Engineer: The target is the sHSP domain of the mitochondrial heat shock 22 kDa protein from Pisum sativum: VLSAASRRGWDARETEDALFLRLDMPGLGKEDVKISVEQNTLTIKGEEGAKESEEKEKSGRRFSSRIDLPEKLYKIDVIKAEMKNGVLKVTVPKMKEEERNNVINVKVD

The starting antibody Fv, with heavy (HC) and light (LC) chains each numbered sequentially, is: VH: QVQLQQSGPRLVRPSQTLSLTCAISGDPIDGSLAPWSWIRQSPSRGLEWLGRTYPFKYGGNDYAVSVKSRITVNPDTSRNQFTLQLNSVTPEDTALYYCARGSGLGLGGNFGYWGQGTLVTVSS VL: QSALTQPASVSGSPGQSITISCTGTSSNPGVDYSMTWYQQHPDKAPKVLLYYVNIRPSGVSSRFSGSKSGNTASLTISGLQAEDQADYHCSSASESNHLVFGGGTKLTVL

Computed backbone of the complex, before any changes:
């Protein structure tokens, strides 16, 4: 938890069991967000649907970034994401010691 | 491969501002959500995390309580670098300064990439 | 004053196992999931040895292992070798995700 989370466009918390990430994406809905994982890199992209204005891209209606997830730490096959009211919430469960091998699949709900 | 190269003066007088630069190669500084940190090391205090910047839009900065009133960490995406400014230094700020990159979202640090270190002496 | 306490020094002979402790003095930061161990040889930057308490990055010898119990984390080095002579640092994150390092432990291989 960051001390100024309400003033930032994001917030994150990590426990022994999971990483929880909140990203503010005002004006974007579920269909505007794509999330994928390749080789432990989680990529999050958000772009307003049919909007193609190149001169207005400075407004922040687009989001693109990645998170490099440390090896053998996270269960990338069971990452969950939810978009509600312009807020993307991502949950990244962690591996237990006996679950060292990785499995790759990500859904966006 | 990500590399961090530090630059800046090695001698700073008391009451002045200590300024260091960390130039990044191999990845854009804002290419991920991972933060970039300044860490210093002295014989009396060991390793000490000073602060970090999340250089993506609205990422913000975090600063250690011990230096929060005097520190600024600034990203410069156009030059692919970030800087440390520490105001009003005293001899107690004499240390070996490192820049470093955290992993993931950097919440637990896990600093896998370090600059070469810059020994800064604060003395008259 | 570090919130993470390490012994100032430990020593061992080649082939022995040694353990370096890192004890939290409060719950913030406490010893938790974020526990990371660094190895630092003279004139070099620290190198991650273990993260997430006990996960070794690629390239780190399996002689290094980690554990935690209560508010104490432990780094164990088995089959001690001369090259293990170095400083060892623990770190943990506070509830506000500020990072704290222990005071460091100098390991001498006899």
């Amino acid at each position: 938890v960051l001390s100024a989370a309400s003033r930032r466009g994001w917030d994150a918390r990590e426990t022994e069991d999971a990483l929880f990430l909140r990203l503010d994406m005002p004006g974007l809905g579920k269909e505007d967000v794509k999330i994928s994982v390749e080789q432990n890199t989680l990529t999050i992209k958000g772009e307003e649907g049919a909007k193609e204005s190149e001169e207005k891209e400075k407004s922040g209606r687009r989001f693109s970034s990645r998170i490099d997830l440390p090896e053998k730490l996270y269960k990338i096959d069971v990452i969950k994401a939810e978009m509600k009211n312009g807020v993307l919430k991502v949950t990244v469960p962690k591996m237990k010691e006996e679950e060292r091998n990785n499995v790759i699949n990500v859904k966006v709900d | 491969q990500v590399q961090l190269q530090q630059s800046g003066p090695r001698l700073v007088r008391p009451s002045q501002t200590l300024s260091l630069t960390c130039a990044i190669s191999g990845d854009p500084i804002d290419g991920s959500l991972a933060p970039w940190s300044w860490i210093r090391q002295s014989p009396s205090r060991g390793l000490e995390w000073l602060g970090r910047t999340y250089p993506f839009k609205y990422g913000g900065n975090d600063y250690a309580v011990s230096v929060k009133s005097r520190i600024t960490v600034n990203p410069d995406t156009s030059r692919n670098q970030f800087t440390l400014q520490l105001n009003s230094v005293t001899p107690e700020d004499t240390a070996l300064y490192y820049c470093a990159r955290g992993s993931g979202l950097g919440l637990g640090g896990n600093f896998g990439y370090w600059g070469q270190g810059t020994l800064v002496t604060v003395s008259s | 004053q570090s919130a993470l306490t390490q012994p100032a020094s430990v020593s061992g002979s080649p082939g022995q196992s040694i353990t370096i402790s890192c004890t939290g003095t409060s719950s913030n930061p406490g010893v938790d999931y974020s526990m990371t161990w660094y190895q630092q040889h003279p004139d070099k930057a620290p190198k991650v040895l273990l993260y997430y308490v006990n996960i070794r990055p690629s390239g780190v010898s399996s002689r290094f292992s980690g554990s935690k119990s209560g508010n104490t984390a432990s780094l164990t080095i088995s089959g001690l070798q001369a090259e293990d002579q170095a400083d060892y640092h623990c770190s943990s994150a506070s509830e506000s995700n500020h990072l704290v390092f222990g005071g460091g432990t100098k390991l001498t291989v006899l």

Analyst: All structures and binding changes here are computed predictions, not laboratory measurements.

Engineer: Characterise the effect of HC N61Q/LC Y33K on binding.

Analyst: HC N61 makes a backbone hydrogen bond with target R8, while LC Y33 lies against target E14 and T15 and bonds to the E14 backbone. The prediction is unfavourable: binding suffers. LC K33 keeps that bond without the packing, HC Q61 loses steady contact, and the salt bridge from HC D62 to target R8 disappears. Either mutation could be responsible, and the starting design remains the reference.

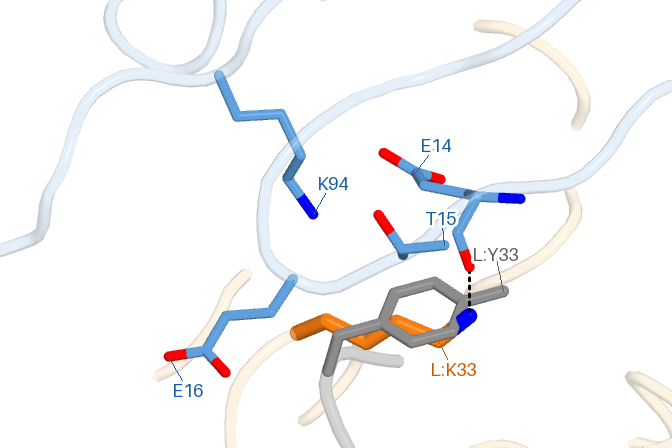
LC Y33K near target E14 and T15, with the old side chain gray, the new one orange and target residues blue. In every panel, a dashed line is a polar contact in that particular model; the text goes by what most predictions agree on, which may be fewer bonds.

Engineer: Could HC L105V/L107Y weaken the interaction?

Analyst: HC L105 touches target L19 and I67, and HC L107 touches target A12 and R13. Yes, weaker binding is predicted, so the reference stays. The pose shifts, putting the valine against target W10 and A12 and the tyrosine against target E14 and L73. Reshaping CDR-H3 at two sites may disturb its fit.

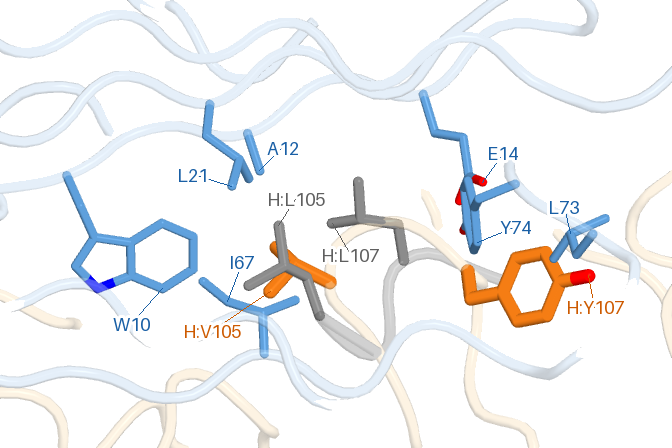
HC L105V/L107Y among target W10, A12, E14, I67 and L73.

Engineer: What does HC L33Y do to the strength of the complex?

Analyst: This CDR-H1 leucine rests on target S65 and I67 and pairs backbones with target R66. Nothing notable is predicted, and the reference stands. Tyrosine additionally reaches target W10 and L23, but HC D27, G31 and S32 lose contacts with target R66, perhaps cancelling the gain.

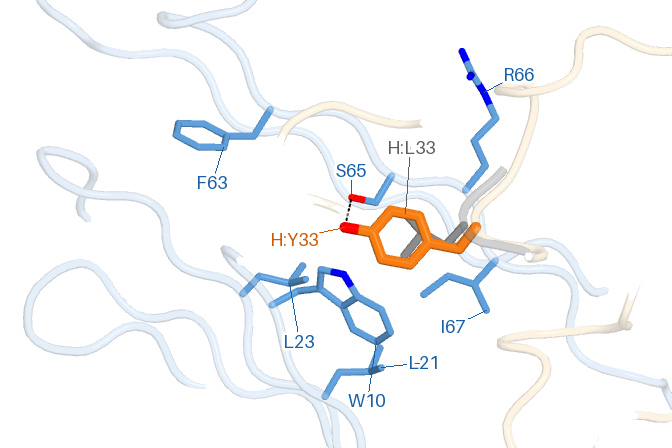
HC L33Y beside target W10, L23, S65, R66 and I67.

Engineer: How would you characterise HC L33M/K57F?

Analyst: The leucine again starts against target S65 through I67, while HC K57 in CDR-H2 has no stable partner. Predicted binding improves greatly, making this variant the reference. Methionine keeps the old contacts and adds target W10 and L21, phenylalanine meets target F63, and HC Y58 settles against target R8, W10 and L23. Burying more nonpolar surface plausibly outweighs the polar bonds lost at target R8, though neither mutation can be credited alone.

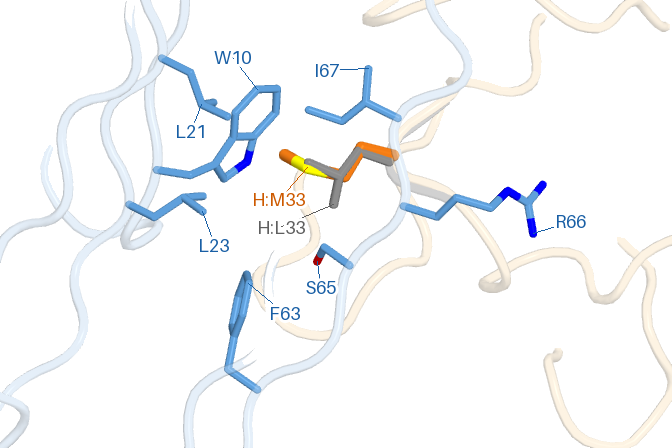
HC L33M beside target W10, L21, S65 and I67.

Engineer: Could HC P28S/S103L loosen the complex?

Analyst: HC P28 has no lasting contact, and HC S103 only grazes target P70. That is unlikely; modelled binding stays similar, and neither mutation is kept. Neither new side chain engages the target steadily, which may explain the indifference.

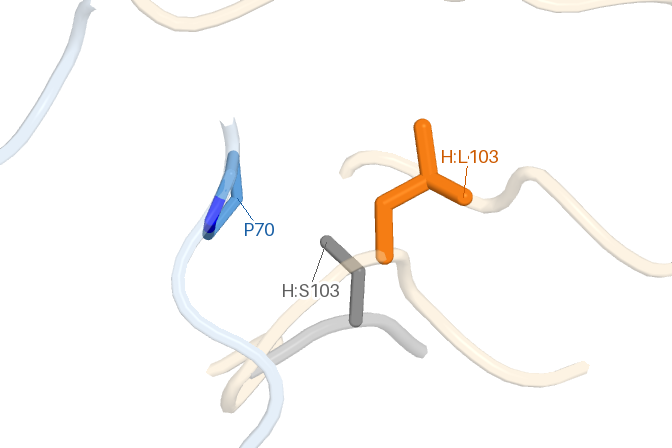
HC S103L near target P70.

Engineer: What does HC F57M/LC Y51K do to binding strength?

Analyst: HC F57 touches target F63, while the framework residue LC Y51 covers target P70 and hydrogen-bonds to the target E71 backbone. The pair is predicted to weaken binding sharply and is dropped. In a shifted pose, methionine still reaches target F63, but lysine finds no steady partner and HC Y58 leaves target R8 through W10. Losing the aromatic ring against proline may contribute.

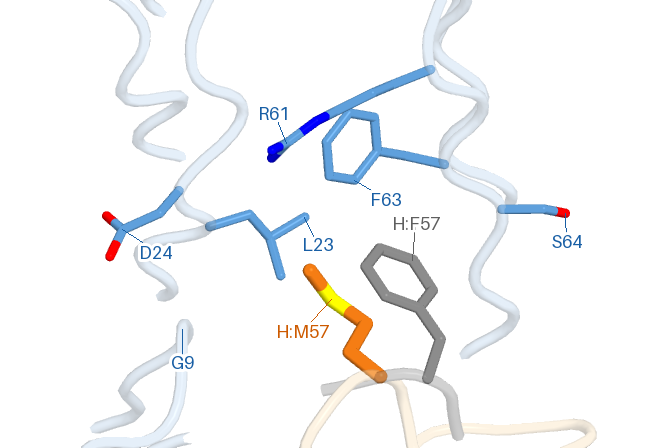
HC F57M near target L23, D24 and F63.

Engineer: Characterise the effect of HC G31E/A34N.

Analyst: HC G31 has a backbone hydrogen bond with target R66, and HC A34 has no regular contact. The effect is favourable: computed binding improves, and this becomes the reference. The pose shifts, with glutamate lying against target S64 and pairing backbones with R66. Asparagine contacts target I67 and D68 and bonds to the D68 backbone. Together they probably secure CDR-H1 along this strand.

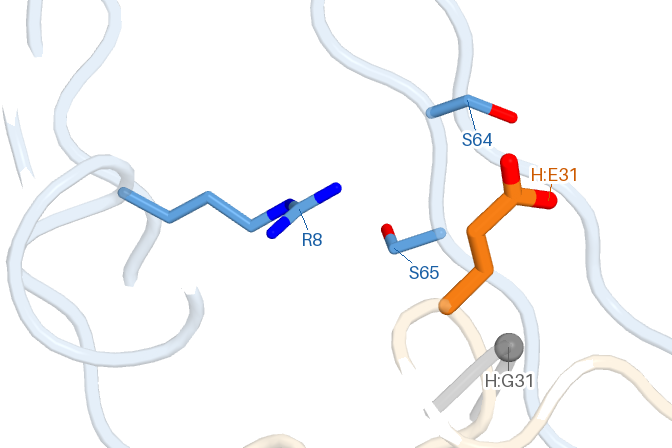
HC G31E near target S64 and S65, with the old binder laid onto the new pose.

Engineer: Could LC Y51H/N54F weaken the interaction?

Analyst: LC Y51 still holds target P70 and the E71 backbone, while LC N54 is unengaged. Probably not; predicted strength is similar, so the reference is unchanged. As the pose moves, histidine keeps target P70 without the hydrogen bond, and phenylalanine reaches the target's helical E97 and R100. A smaller ring may suffice, or the new packing may compensate.

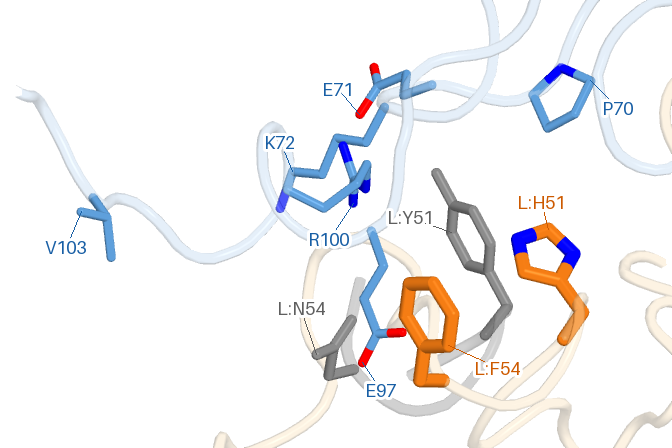
LC Y51H/N54F near target P70, E71, E97 and R100.

Engineer: What does HC F57V/R101F do to the complex?

Analyst: HC F57 now lies across target W10, D11 and A12, and HC R101 forms a salt bridge with target D68. No notable change in strength is expected, and the variant is set aside. The binder repositions, with valine against target F63 and phenylalanine just brushing target D68. The contacts do not explain why losing the bridge costs so little.

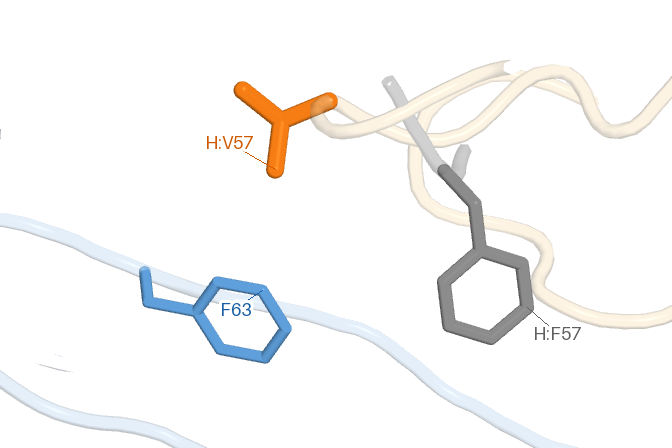
HC F57V near target F63, with the old binder laid onto the new pose.

Engineer: How would you characterise HC P55M?

Analyst: This CDR-H2 proline makes no steady target contact. Predicted binding improves slightly, giving a new reference. HC M55 forms a backbone hydrogen bond with target W10, and HC E31 gains a salt bridge to target R66. Replacing proline frees a backbone NH and relaxes the loop, which may matter more than methionine's side chain.

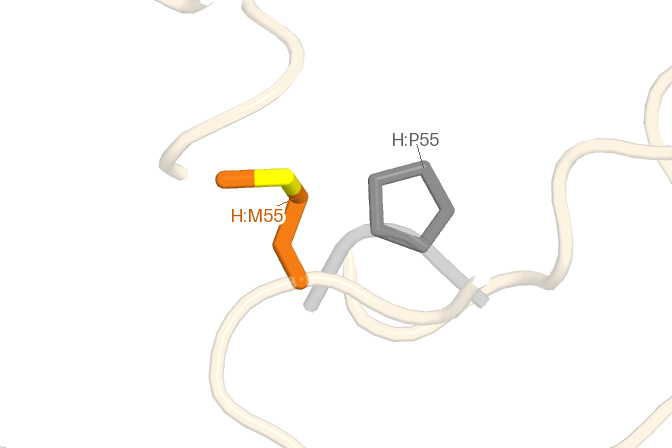
HC P55M, with no target residue close enough to be drawn.

Engineer: Could HC Y58P weaken binding?

Analyst: The tyrosine nestles against target G9, W10, D11 and D24, hydrogen-bonding to D24 and the G9 backbone and pairing backbones with W10. Yes, a large loss is predicted, so tyrosine stays. Proline merely touches target W10 and A12, and HC M55 and F56 lose their backbone bonds to target W10. Lacking the aromatic ring, hydroxyl and backbone NH, it probably unravels this network.

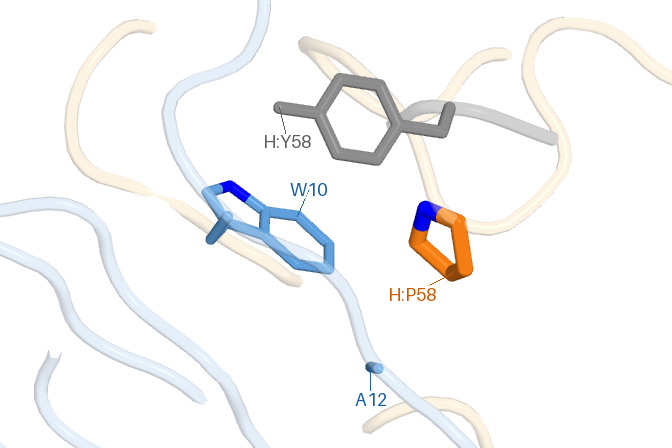
HC Y58P near target W10 and A12, with the old binder laid onto the new pose.

Engineer: What does HC L105V/LC M35V do to the strength of the complex?

Analyst: HC L105 now contacts target W10, A12, L19 and I67, while LC M35 has no stable partner. Computed strength hardly changes, and the reference holds. HC V105 retains all but target A12, and LC V35 stays unengaged. A smaller hydrophobic residue seems adequate here, so the earlier loss with HC L105V may reflect its companion mutation or that reference's different fit.

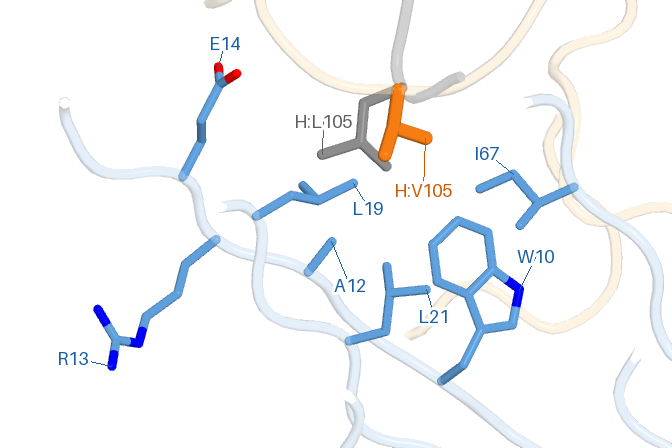
HC L105V among target W10, A12, L19 and I67.

Engineer: Characterise the effect of HC P28E/G104K.

Analyst: HC P28 only skims target R66, as HC G104 does target I67 and D68. Predicted binding suffers badly, and both mutations are discarded. Glutamate does form a salt bridge with target R66, and lysine with target E14. However, lysine also approaches the positive target K94, and CDR-H1 loses packing against target L23, S64 and D68. Repulsion or added bulk may outweigh the bridges, though neither mutation is isolated.

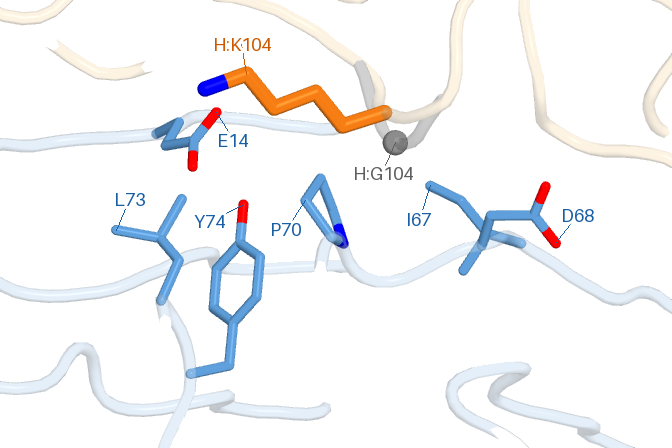
HC G104K near target E14, I67, D68 and P70.

Engineer: Could HC Y58R/LC Y51V weaken the interaction?

Analyst: HC Y58 grips target G9 through D11 and D24, and LC Y51 holds target P70 and E71. Yes, the modelled complex is far weaker, so the reference stays. The pose changes, arginine only brushes target R8, valine has no steady contact, and backbone pairing with target W10 is lost. Removing both aromatic contacts is the likely cause, in unknown shares.

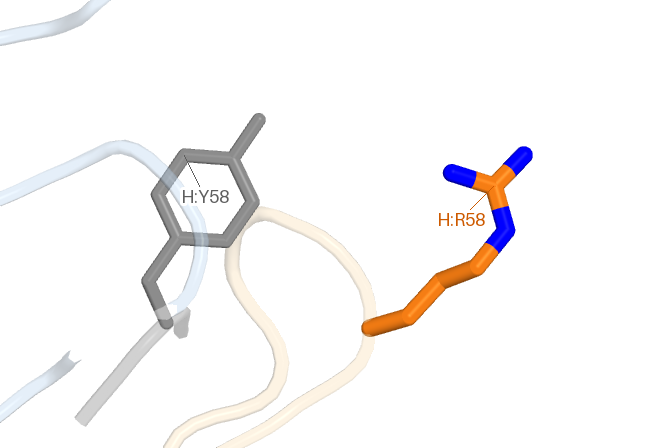
HC Y58R, with the old binder laid onto the new pose and no target residue close enough to be drawn.

Engineer: Which design comes out best overall?

Analyst: The one carrying HC G31E/L33M/A34N/P55M/K57F, with LC unchanged. It has a confidently modelled interface and is predicted to bind far better than the start: VH: QVQLQQSGPRLVRPSQTLSLTCAISGDPIDESMNPWSWIRQSPSRGLEWLGRTYMFFYGGNDYAVSVKSRITVNPDTSRNQFTLQLNSVTPEDTALYYCARGSGLGLGGNFGYWGQGTLVTVSS VL: QSALTQPASVSGSPGQSITISCTGTSSNPGVDYSMTWYQQHPDKAPKVLLYYVNIRPSGVSSRFSGSKSGNTASLTISGLQAEDQADYHCSSASESNHLVFGGGTKLTVL

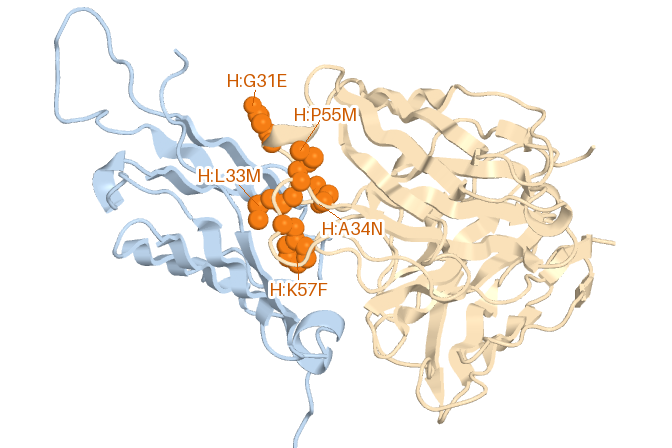
The whole final complex, with the target pale blue, the binder pale orange and the mutated side chains as orange spheres.

Engineer: What does this target want from a binder?

Analyst: The predictions favour backbone pairing at target W10 and R66, surrounded by nonpolar packing. Methionine suits HC 33, against target W10, L21, L23 and I67, and leucine or valine can serve at HC 105. Phenylalanine at HC 57 belongs to the biggest gain but appears replaceable. Along target S64 to D68, polar HC E31 and N34 are favoured together.

They also favour a non-proline residue at HC 55, tyrosine at HC 58 and a ring at LC 51 against target P70. They argue against proline at HC 58 and, less certainly because the mutations come in pairs, arginine there, lysine or valine at LC 51, and lysine at HC 104. New salt bridges alone do not ensure better predicted binding.